# Mutating a nanobody against a winged helix-turn-helix regulator

The target is a winged helix-turn-helix transcriptional regulator from Bacteroidota.

Target sequence: MESFIFDHKVYYNPIEFAFAHIGGTWKMPILICLRDSGKRYGELKLAVPRITDKMLYTQLRELEGMGLLTRTVYQEKPPKVEYALTKKGQRALPVIDQLIQYGQELMSEVDLRILSHSELLKK

Starting nanobody, numbered sequentially along the chain: QVQLQESGGGLVQPGGSLRLSCAASGSMLLFVVVGWYRQAPGKQRELVAAIIGDTKTKYADSVKGRFTISRDNAKNTVYLQMNSLKPEDTAVYYCTAINFITERLYWGQGTQVTVSS

This is the structural model for those sequences.
């Protein structure tokens, strides 16, 4: 069996390696939120409503450590901290868009019950 | 913050056609459900048409066969083609969308459609 080692972990194929960078519940939503502009922590927290502070902090540290985003401190009062995609992080967006498109195709093929406070799906 | 902007409303004679457009300020791929509601004077808002996912459509009985909803993700736009318009179709038409990241329903400002002789 062919394998690859990075950061003391074993990977068996490129798909696993890609998901190690952008997989999980939170990384893709965070990257999408940064598509058009850098954002402060509070802006990201509001944009992804189910994420806890602990989880958002952890996810941002992991994404920064993998080189997918940068954290910039501007010297203001109070200091401004902004997260933005790197060039490497921007290259993930087309892949994420293809996943979204495929997911929406799959959703069109089944009868989904969407639980929402929205009137859009009410009878 | 997501912005939805309707266009294409106006005054039309019975039997005429209009095409409504709804432009999104962000990526349309983020919307799992997009649709159109309408509200006539003195009435409650009612669903007109919706797309769930990519192509699954749903229509109010009163507009089936006359209205067609579509989405163009490359142009970040949703359309409502309205044919064989009737005076009963007179209303303010609102574009709506559910963003799967924020999990919120967004509304446009509305566009007036008036069907009158």
């Amino acid at each position: 069996m062919e394998s690859f080692i990075f950061d003391h972990k074993v990977y068996y194929n490129p798909i696993e390696f890609a998901f190690a960078h952008i997989g999980g519940t939170w990384k893709m939503p965070i990257l999408i939120c940064l598509r058009d502009s850098g954002k402060r922590y509070g802006e990201l927290k509001l944009a992804v409503p189910r994420i806890t502070d602990k989880m958002l902090y952890t996810q941002l540290r992991e994404l920064e450590g993998m080189g997918l985003l940068t954290r910039t401190v501007y010297q203001e009062k109070p200091p401004k901290v902004e997260y933005a995609l790197t060039k490497k992080g921007q290259r993930a967006l087309p892949v994420i868009d293809q996943l979204i498109q495929y997911g929406q195709e799959l959703m069109s093929e089944v009868d989904l019950r969407i639980l929402s406070h929205s009137e859009l799906l009410k009878k | 913050q997501v912005q939805l902007q309707e266009s294409g409303g106006g005054l039309v004679q019975p039997g005429g056609s209009l095409r409504l457009s709804c432009a999104a300020s962000g990526s349309m791929l983020l919307f799992v459900v997009v649709g159109w509601y309408r509200q006539a004077p003195g009435k409650q808002r009612e669903l007109v048409a919706a797309i769930i996912g990519d192509t699954k459509t749903k229509y109010a009985d009163s507009v089936k066969g006359r209205f067609t909803i579509s989405r163009d993700n490359a142009k970040n736009t949703v359309y409502l083609q309205m044919n064989s318009l009737k005076p009963e179709d007179t209303a303010v038409y609102y574009c709506t969308a559910i963003n799967f990241i924020t999990e919120r329903l967004y509304w446009g400002q509305g566009t007036q459609v008036t069907v009158s002789s």

Every structure and change in binding described here is a computer prediction, not a lab measurement.

Trial 1. Under the L105F variant, interaction with the target is predicted to be disfavoured. The binder's Leu105, in CDR3, only grazes the target's Ser118, Glu119 and Leu120. With phenylalanine there, the model cannot place the binder reliably, so this polar edge may have little use for a larger hydrophobic group. The starting design remains the running best.

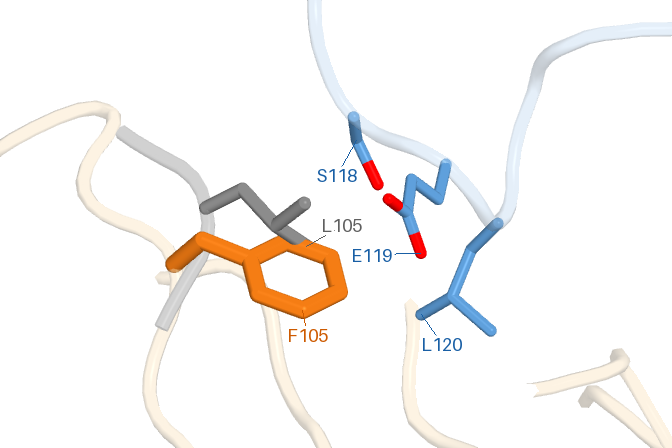
L105F beside the target's Ser118, Glu119 and Leu120, with the old side chain gray, the new one orange and target residues blue. Throughout, dashed lines are the polar contacts of just the one model drawn; the text follows the consensus of the predictions, so the two can differ.

Trial 2. If the binder is given L30H/F31L, it is predicted to bind worse than the running best. In CDR1, Leu30 rests against the target's Ile32, and the backbone of Phe31 hydrogen-bonds to the target's Gln104. The variant's pose is uncertain. A polar histidine may suit Ile32 poorly, though losing the ring at 31 could also unsettle the loop.

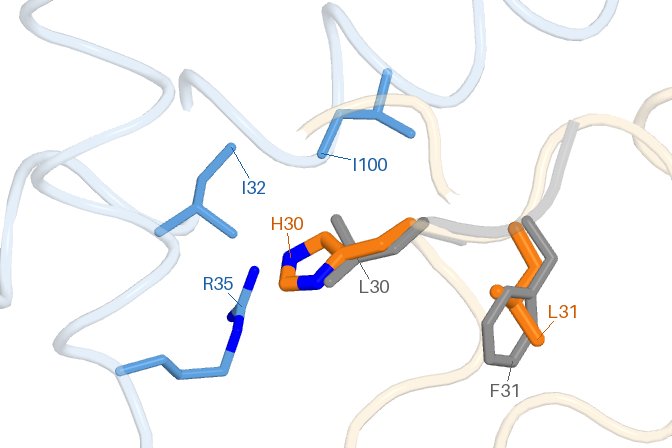
L30H/F31L with the target's Ile32, Arg35 and Ile100.

Trial 3. G35S/E103T is worth a look, because it is predicted to impair binding. The binder's Gly35 has no lasting contact with the target, while Glu103 in CDR3 lies against the target's Arg50 and forms a salt bridge with it. Neutral threonine cannot supply that charge pairing, which may explain why no clear pose emerges, although G35S could contribute.

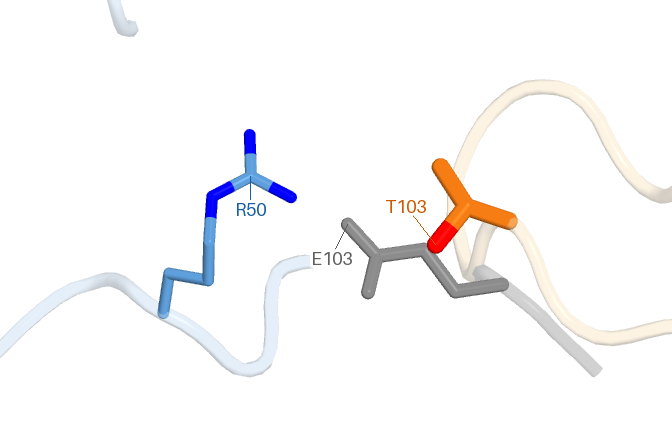
E103T next to the target's Arg50.

Trial 4. From what the model says, I98T/L105E likely enhances binding by a large margin. In CDR3, Ile98 leans on the target's Leu120 and Leu105 brushes the same stretch, yet neither polar replacement keeps a steady contact. The gains lie elsewhere: binder Leu47 meets target Leu121, Ile52 meets Ile114, and Lys58 meets Leu120. Meanwhile, binder Val33 leaves Leu120, and hydrogen bonds from binder Phe31 to Gln104 and Tyr37 to the Glu119 backbone disappear.

Removing two greasy side chains may let the target's C-terminal stretch settle against the framework and CDR2, but neither mutation can take sole credit. Both carry forward in the new running best.

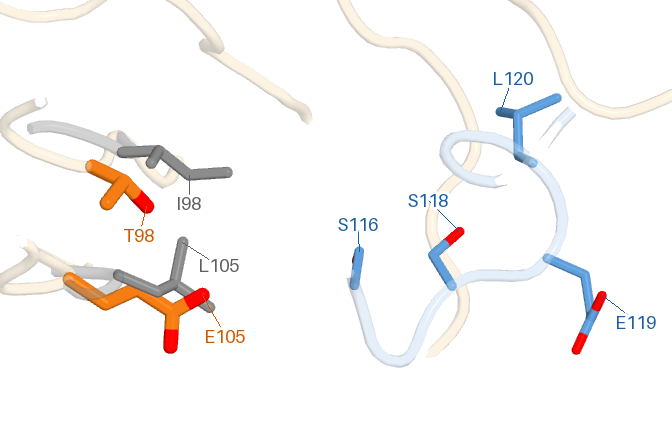
I98T/L105E near the target's Ser116, Ser118, Glu119 and Leu120.

Trial 5. Swap in V33W/I101V and the binder is predicted to end up much weaker, with no dependable pose. Its Val33 in CDR1 touches the target's Leu121, and its Ile101 in CDR3 sits against the target's Pro29 and Ile32. Tryptophan may crowd the first site, or the shorter valine may underfill the second.

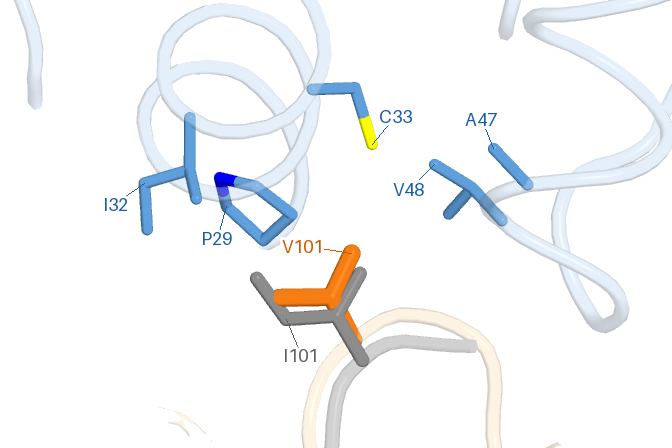
I101V among the target's Pro29, Ile32, Cys33, Ala47 and Val48.

Trial 6. Under the G53K variant, the modelled interaction is strongly disfavoured. The binder's Gly53 makes only glancing contact with the target's Gln104 and Ser108, but its CDR2 neighbours hydrogen-bond to that helix through their backbones. Lysine leaves the docking unresolved. Glycine's small size or unusual backbone freedom may be what lets the loop lie so close.

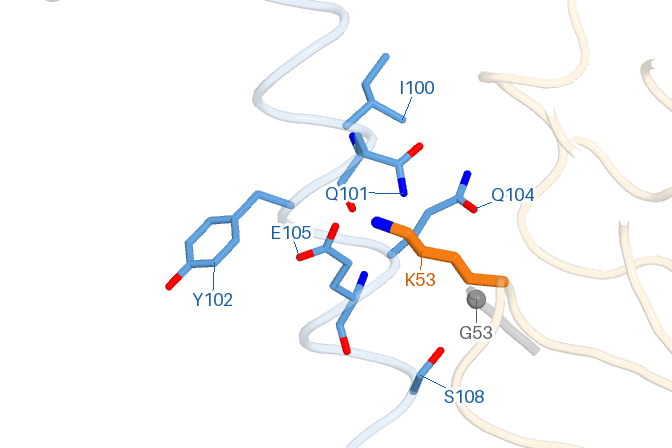
G53K laid onto the earlier design's pose, near the target's Gln104, Glu105 and Ser108.

Trial 7. If the binder is given D54T/F100M, it is expected to bind far worse. Asp54 in CDR2 makes backbone hydrogen bonds to the target's Gln104 and Ser108, while pressing against the similarly charged Glu105. Phe100 in CDR3 covers the target's Ile100. The pair removes both a likely repulsion and an aromatic ring, and without a trustworthy pose their effects cannot be separated here.

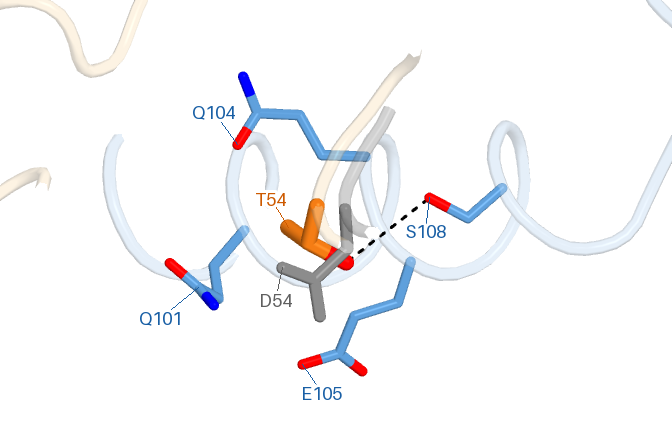
D54T beside the target's Gln101, Gln104, Glu105 and Ser108.

Trial 8. I101G/E103I deserves a look, as it sharply impairs predicted binding. Glycine strips away the CDR3 side chain that meets the target's Pro29 and Ile32. Isoleucine replaces the glutamate that lies along the target's Pro49 and Arg50 and pairs with the arginine's charge. Either loss could explain why the model finds no firm placement.

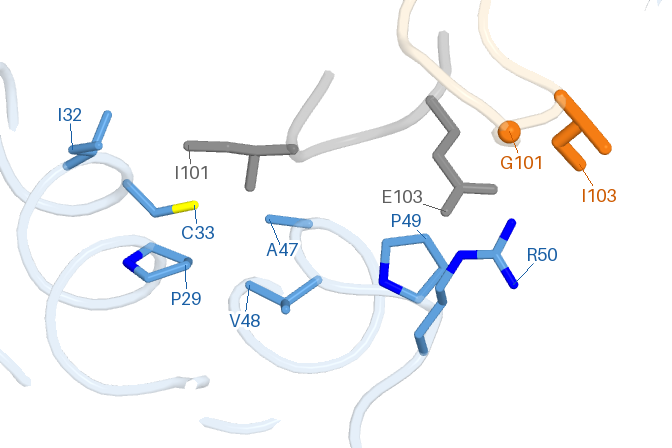
I101G/E103I laid onto the earlier design's pose, with the target's Pro29, Ile32, Pro49 and Arg50.

Trial 9. Going by the model, L29R likely diminishes binding greatly. The binder's Leu29, in CDR1, nestles among Asp97, Ile100 and Gln101 on a target helix, with its backbone bonded to Gln104. Arginine might seem a natural partner for Asp97, but it yields no convincing complex. The site appears to prefer leucine's compact, nonpolar shape.

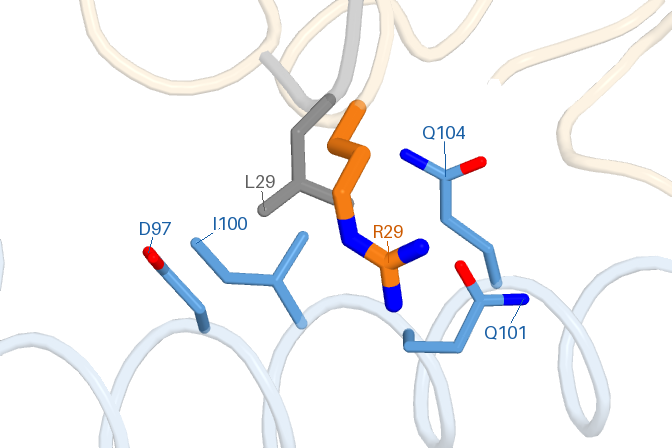
L29R laid onto the earlier design's pose, against the target's Asp97, Ile100, Gln101 and Gln104.

Trial 10. Swap in I52K/F100L and the expected result is a far weaker binder, its position on the target in doubt. Ile52 in CDR2 contacts the target's Ile114 and hydrogen-bonds through its backbone to Ser108. Lysine would bring a charge to that hydrophobic contact, while leucine at binder position 100 offers the target's Ile100 less surface than phenylalanine does. Both could hurt.

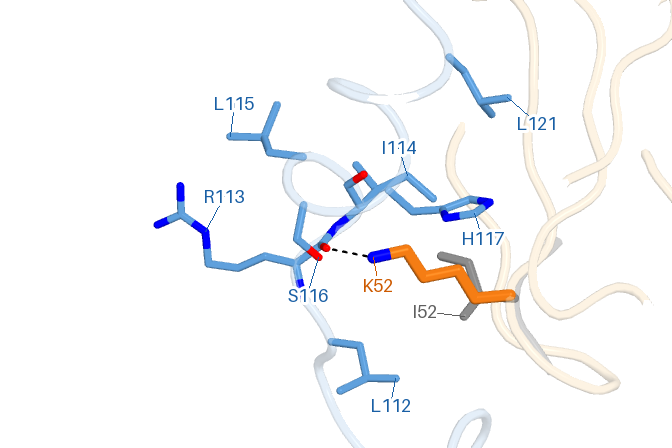
I52K near the target's Leu112, Ile114 and Leu121.

Trial 11. With the G53P variant, interaction is predicted to be heavily disfavoured, and the pose is again unsettled. Proline constrains the backbone and has no amide hydrogen to donate. Like the lysine result, this suggests that CDR2 needs glycine's flexibility or small size beside the target's Gln104 and Ser108.

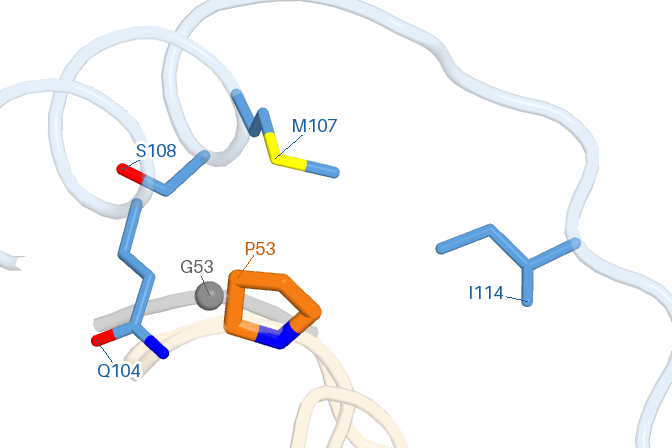
G53P with the target's Gln104, Met107, Ser108 and Ile114.

Trial 12. Given A50M/E103Q, the binder is predicted to bind much worse, and the model cannot dock it with any assurance. Ala50 in CDR2 just reaches the target's Leu121, where methionine may be too bulky. Glutamine keeps the shape of binder Glu103 but lacks its charge for the target's Arg50. That fits a role for the salt bridge, though each loss of it has come with a second mutation.

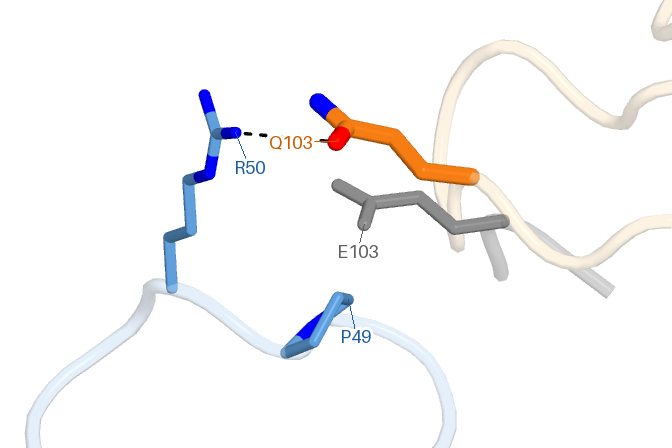
E103Q beside the target's Pro49 and Arg50.

Trial 13. L30F/V33D is worth examining, because computed binding drops steeply. These CDR1 positions both make hydrophobic contacts, Leu30 with the target's Ile32 and Val33 with its Leu121. No reliable pose shows what the replacements do. Aspartate would be costly to bury against a leucine, and phenylalanine may fit poorly at 30.

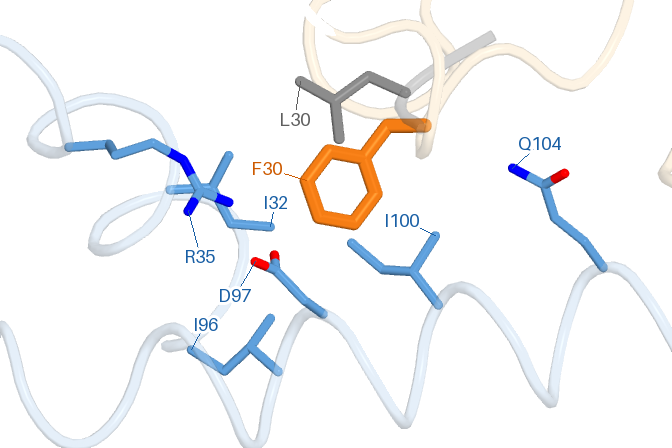
L30F laid onto the earlier design's pose, near the target's Ile32, Arg35 and Ile100.

Trial 14. From what the model says, D54T/Y59V likely enhances binding. Thr54 in CDR2 keeps the backbone hydrogen bond to the target's Ser108 and adds another through its side chain. It now rests against Gln104, without the former backbone bond to that residue or the contact with Glu105. Binder Val59, like the tyrosine before it, only skims the target's Leu120.

Relief of the repulsion with Glu105 is a plausible cause, though Y59V may contribute. The result also casts suspicion on F100M in trial 7. Both D54T and Y59V join the running best.

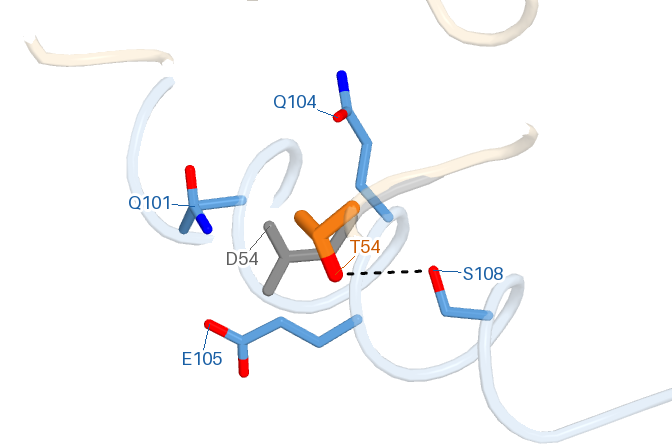
D54T with the target's Gln101, Gln104, Glu105 and Ser108.

Trial 15. Swap in F100W and the binder ends up stronger in the prediction. Where phenylalanine reaches only the target's Ile100, tryptophan spans both Ile100 and Ile32, and its broader ring probably covers this hydrophobic patch better. Binder Leu30 gives up its own contact with Ile32. Binder Phe31 and Thr54 regain backbone hydrogen bonds to the target's Gln104, and Thr54 also touches Glu105. F100W carries forward into the running best.

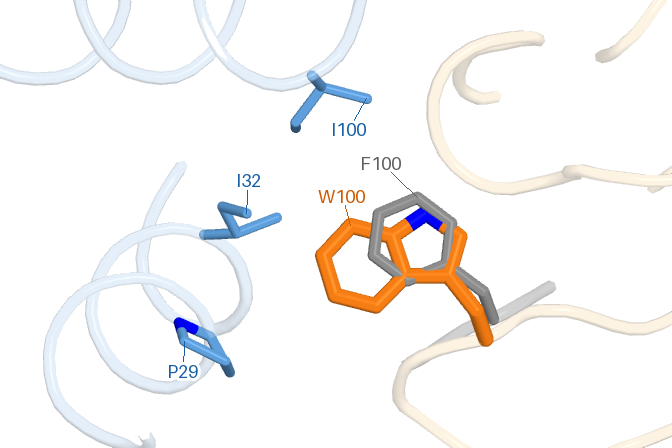
F100W against the target's Pro29, Ile32 and Ile100.

Trial 16. Under the F31T/G53S variant, interaction is expected to be strongly disfavoured, with no well-defined complex. Binder Phe31 bonds to the target's Gln104 through its backbone, so the contacts alone do not explain a need for its ring, which may support CDR1. Even a small serine could also be too much at binder position 53, beside Gln104 and Ser108.

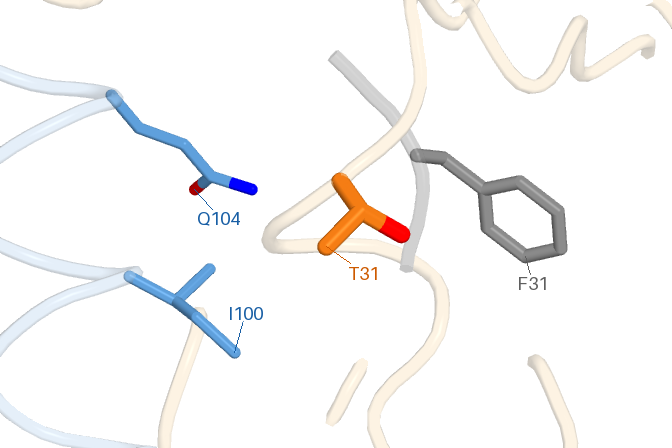
F31T laid onto the earlier design's pose, near the target's Ile100 and Gln104.

Trial 17. If the binder receives L29M/I52F, it is expected to bind far worse. Both swaps stay hydrophobic, yet the pose becomes doubtful. Methionine lacks the branching of Leu29 against the target's Asp97, Ile100 and Gln101, and phenylalanine is bulkier than Ile52 against the target's Ile114. Shape seems to matter at one or both sites.

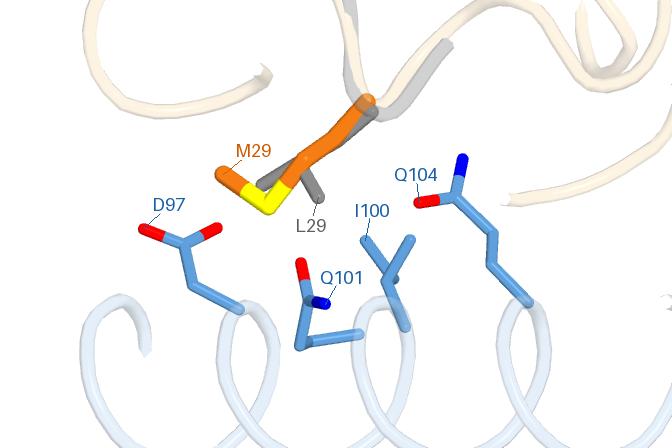
L29M beside the target's Asp97, Ile100, Gln101 and Gln104.

Trial 18. L29N/G53D merits a look, since it severely impairs predicted binding and leaves the placement unclear. Asparagine is close to leucine in size but brings a polar amide to the target's Ile100. Aspartate puts a side chain where binder Gly53 has none, and a negative charge near the helix carrying the target's Glu105. Either could be responsible.

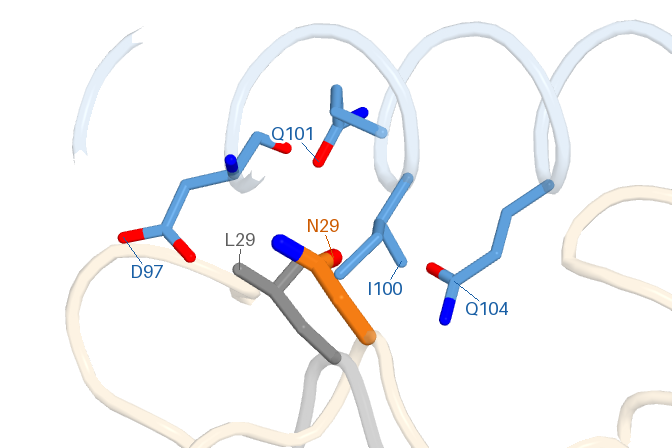
L29N laid onto the earlier design's pose, with the target's Asp97, Ile100, Gln101 and Gln104.

Trial 19. According to the model, M28Y/W100V likely diminishes binding substantially, leaving no credible pose. Met28 in CDR1 has only a faint contact with the target's Gln104, whereas Trp100 bridges the target's Ile32 and Ile100. Valine is probably too small to span them, in keeping with the methionine and leucine variants, although the tyrosine may share the blame.

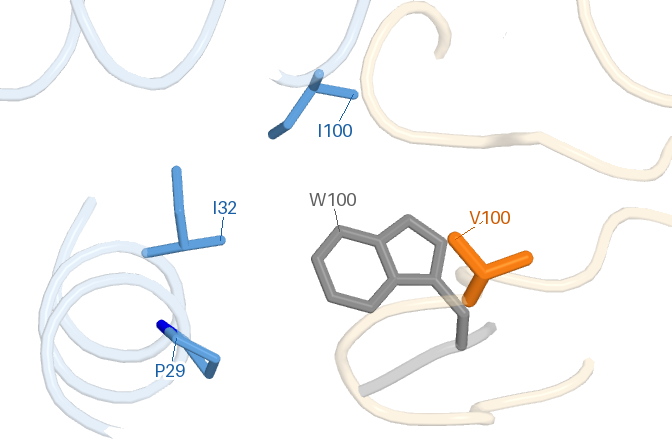
W100V near the target's Pro29, Ile32 and Ile100.

The best design overall comes from trial 15 and carries D54T/Y59V/I98T/F100W/L105E. It is predicted to bind far better than the starting nanobody, with a confidently modelled interface.

Final sequence: QVQLQESGGGLVQPGGSLRLSCAASGSMLLFVVVGWYRQAPGKQRELVAAIIGTTKTKVADSVKGRFTISRDNAKNTVYLQMNSLKPEDTAVYYCTATNWITEREYWGQGTQVTVSS

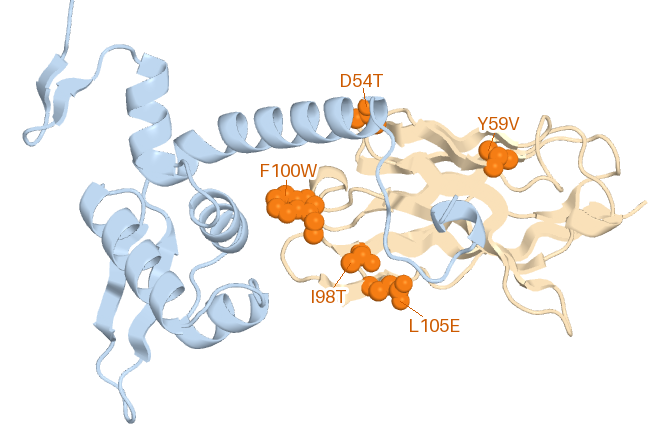
The final complex, with the target pale blue, the binder pale orange and side chains that differ from the start as orange spheres.

The predictions favour a binder that lies closely along the target's helix from Asp97 to Ser108. That means leucine at binder position 29, glycine at 53 and probably a neutral threonine at 54, next to the target's Glu105. The target's Gln104 takes hydrogen bonds from the backbones of binder residues 29, 31 and 54, and from framework Arg71 and Asn73. Its Ser108 bonds to the CDR2 backbone, and its Asp111 pairs with binder Lys56.

In CDR3, the model prefers a broad tryptophan at 100 across the target's Ile32 and Ile100, isoleucine at 101 against Pro29 and Ile32, and glutamate at 103 for Arg50. Polar residues at 98 and 105 are favoured as a pair. Toward the target's C-terminus, modest hydrophobic side chains do the packing: binder Val32 on Met107, Ile52 on Ile114, Val33 on Leu121, and Leu47 on Leu120 and Leu121.

The predictions argue most directly against replacing binder Gly53 or putting arginine at 29 or phenylalanine at 105. On the less certain evidence of paired mutations, they also discourage shrinking 100 or 101, neutralising 103, and adding bulk or charge at 33 or 52.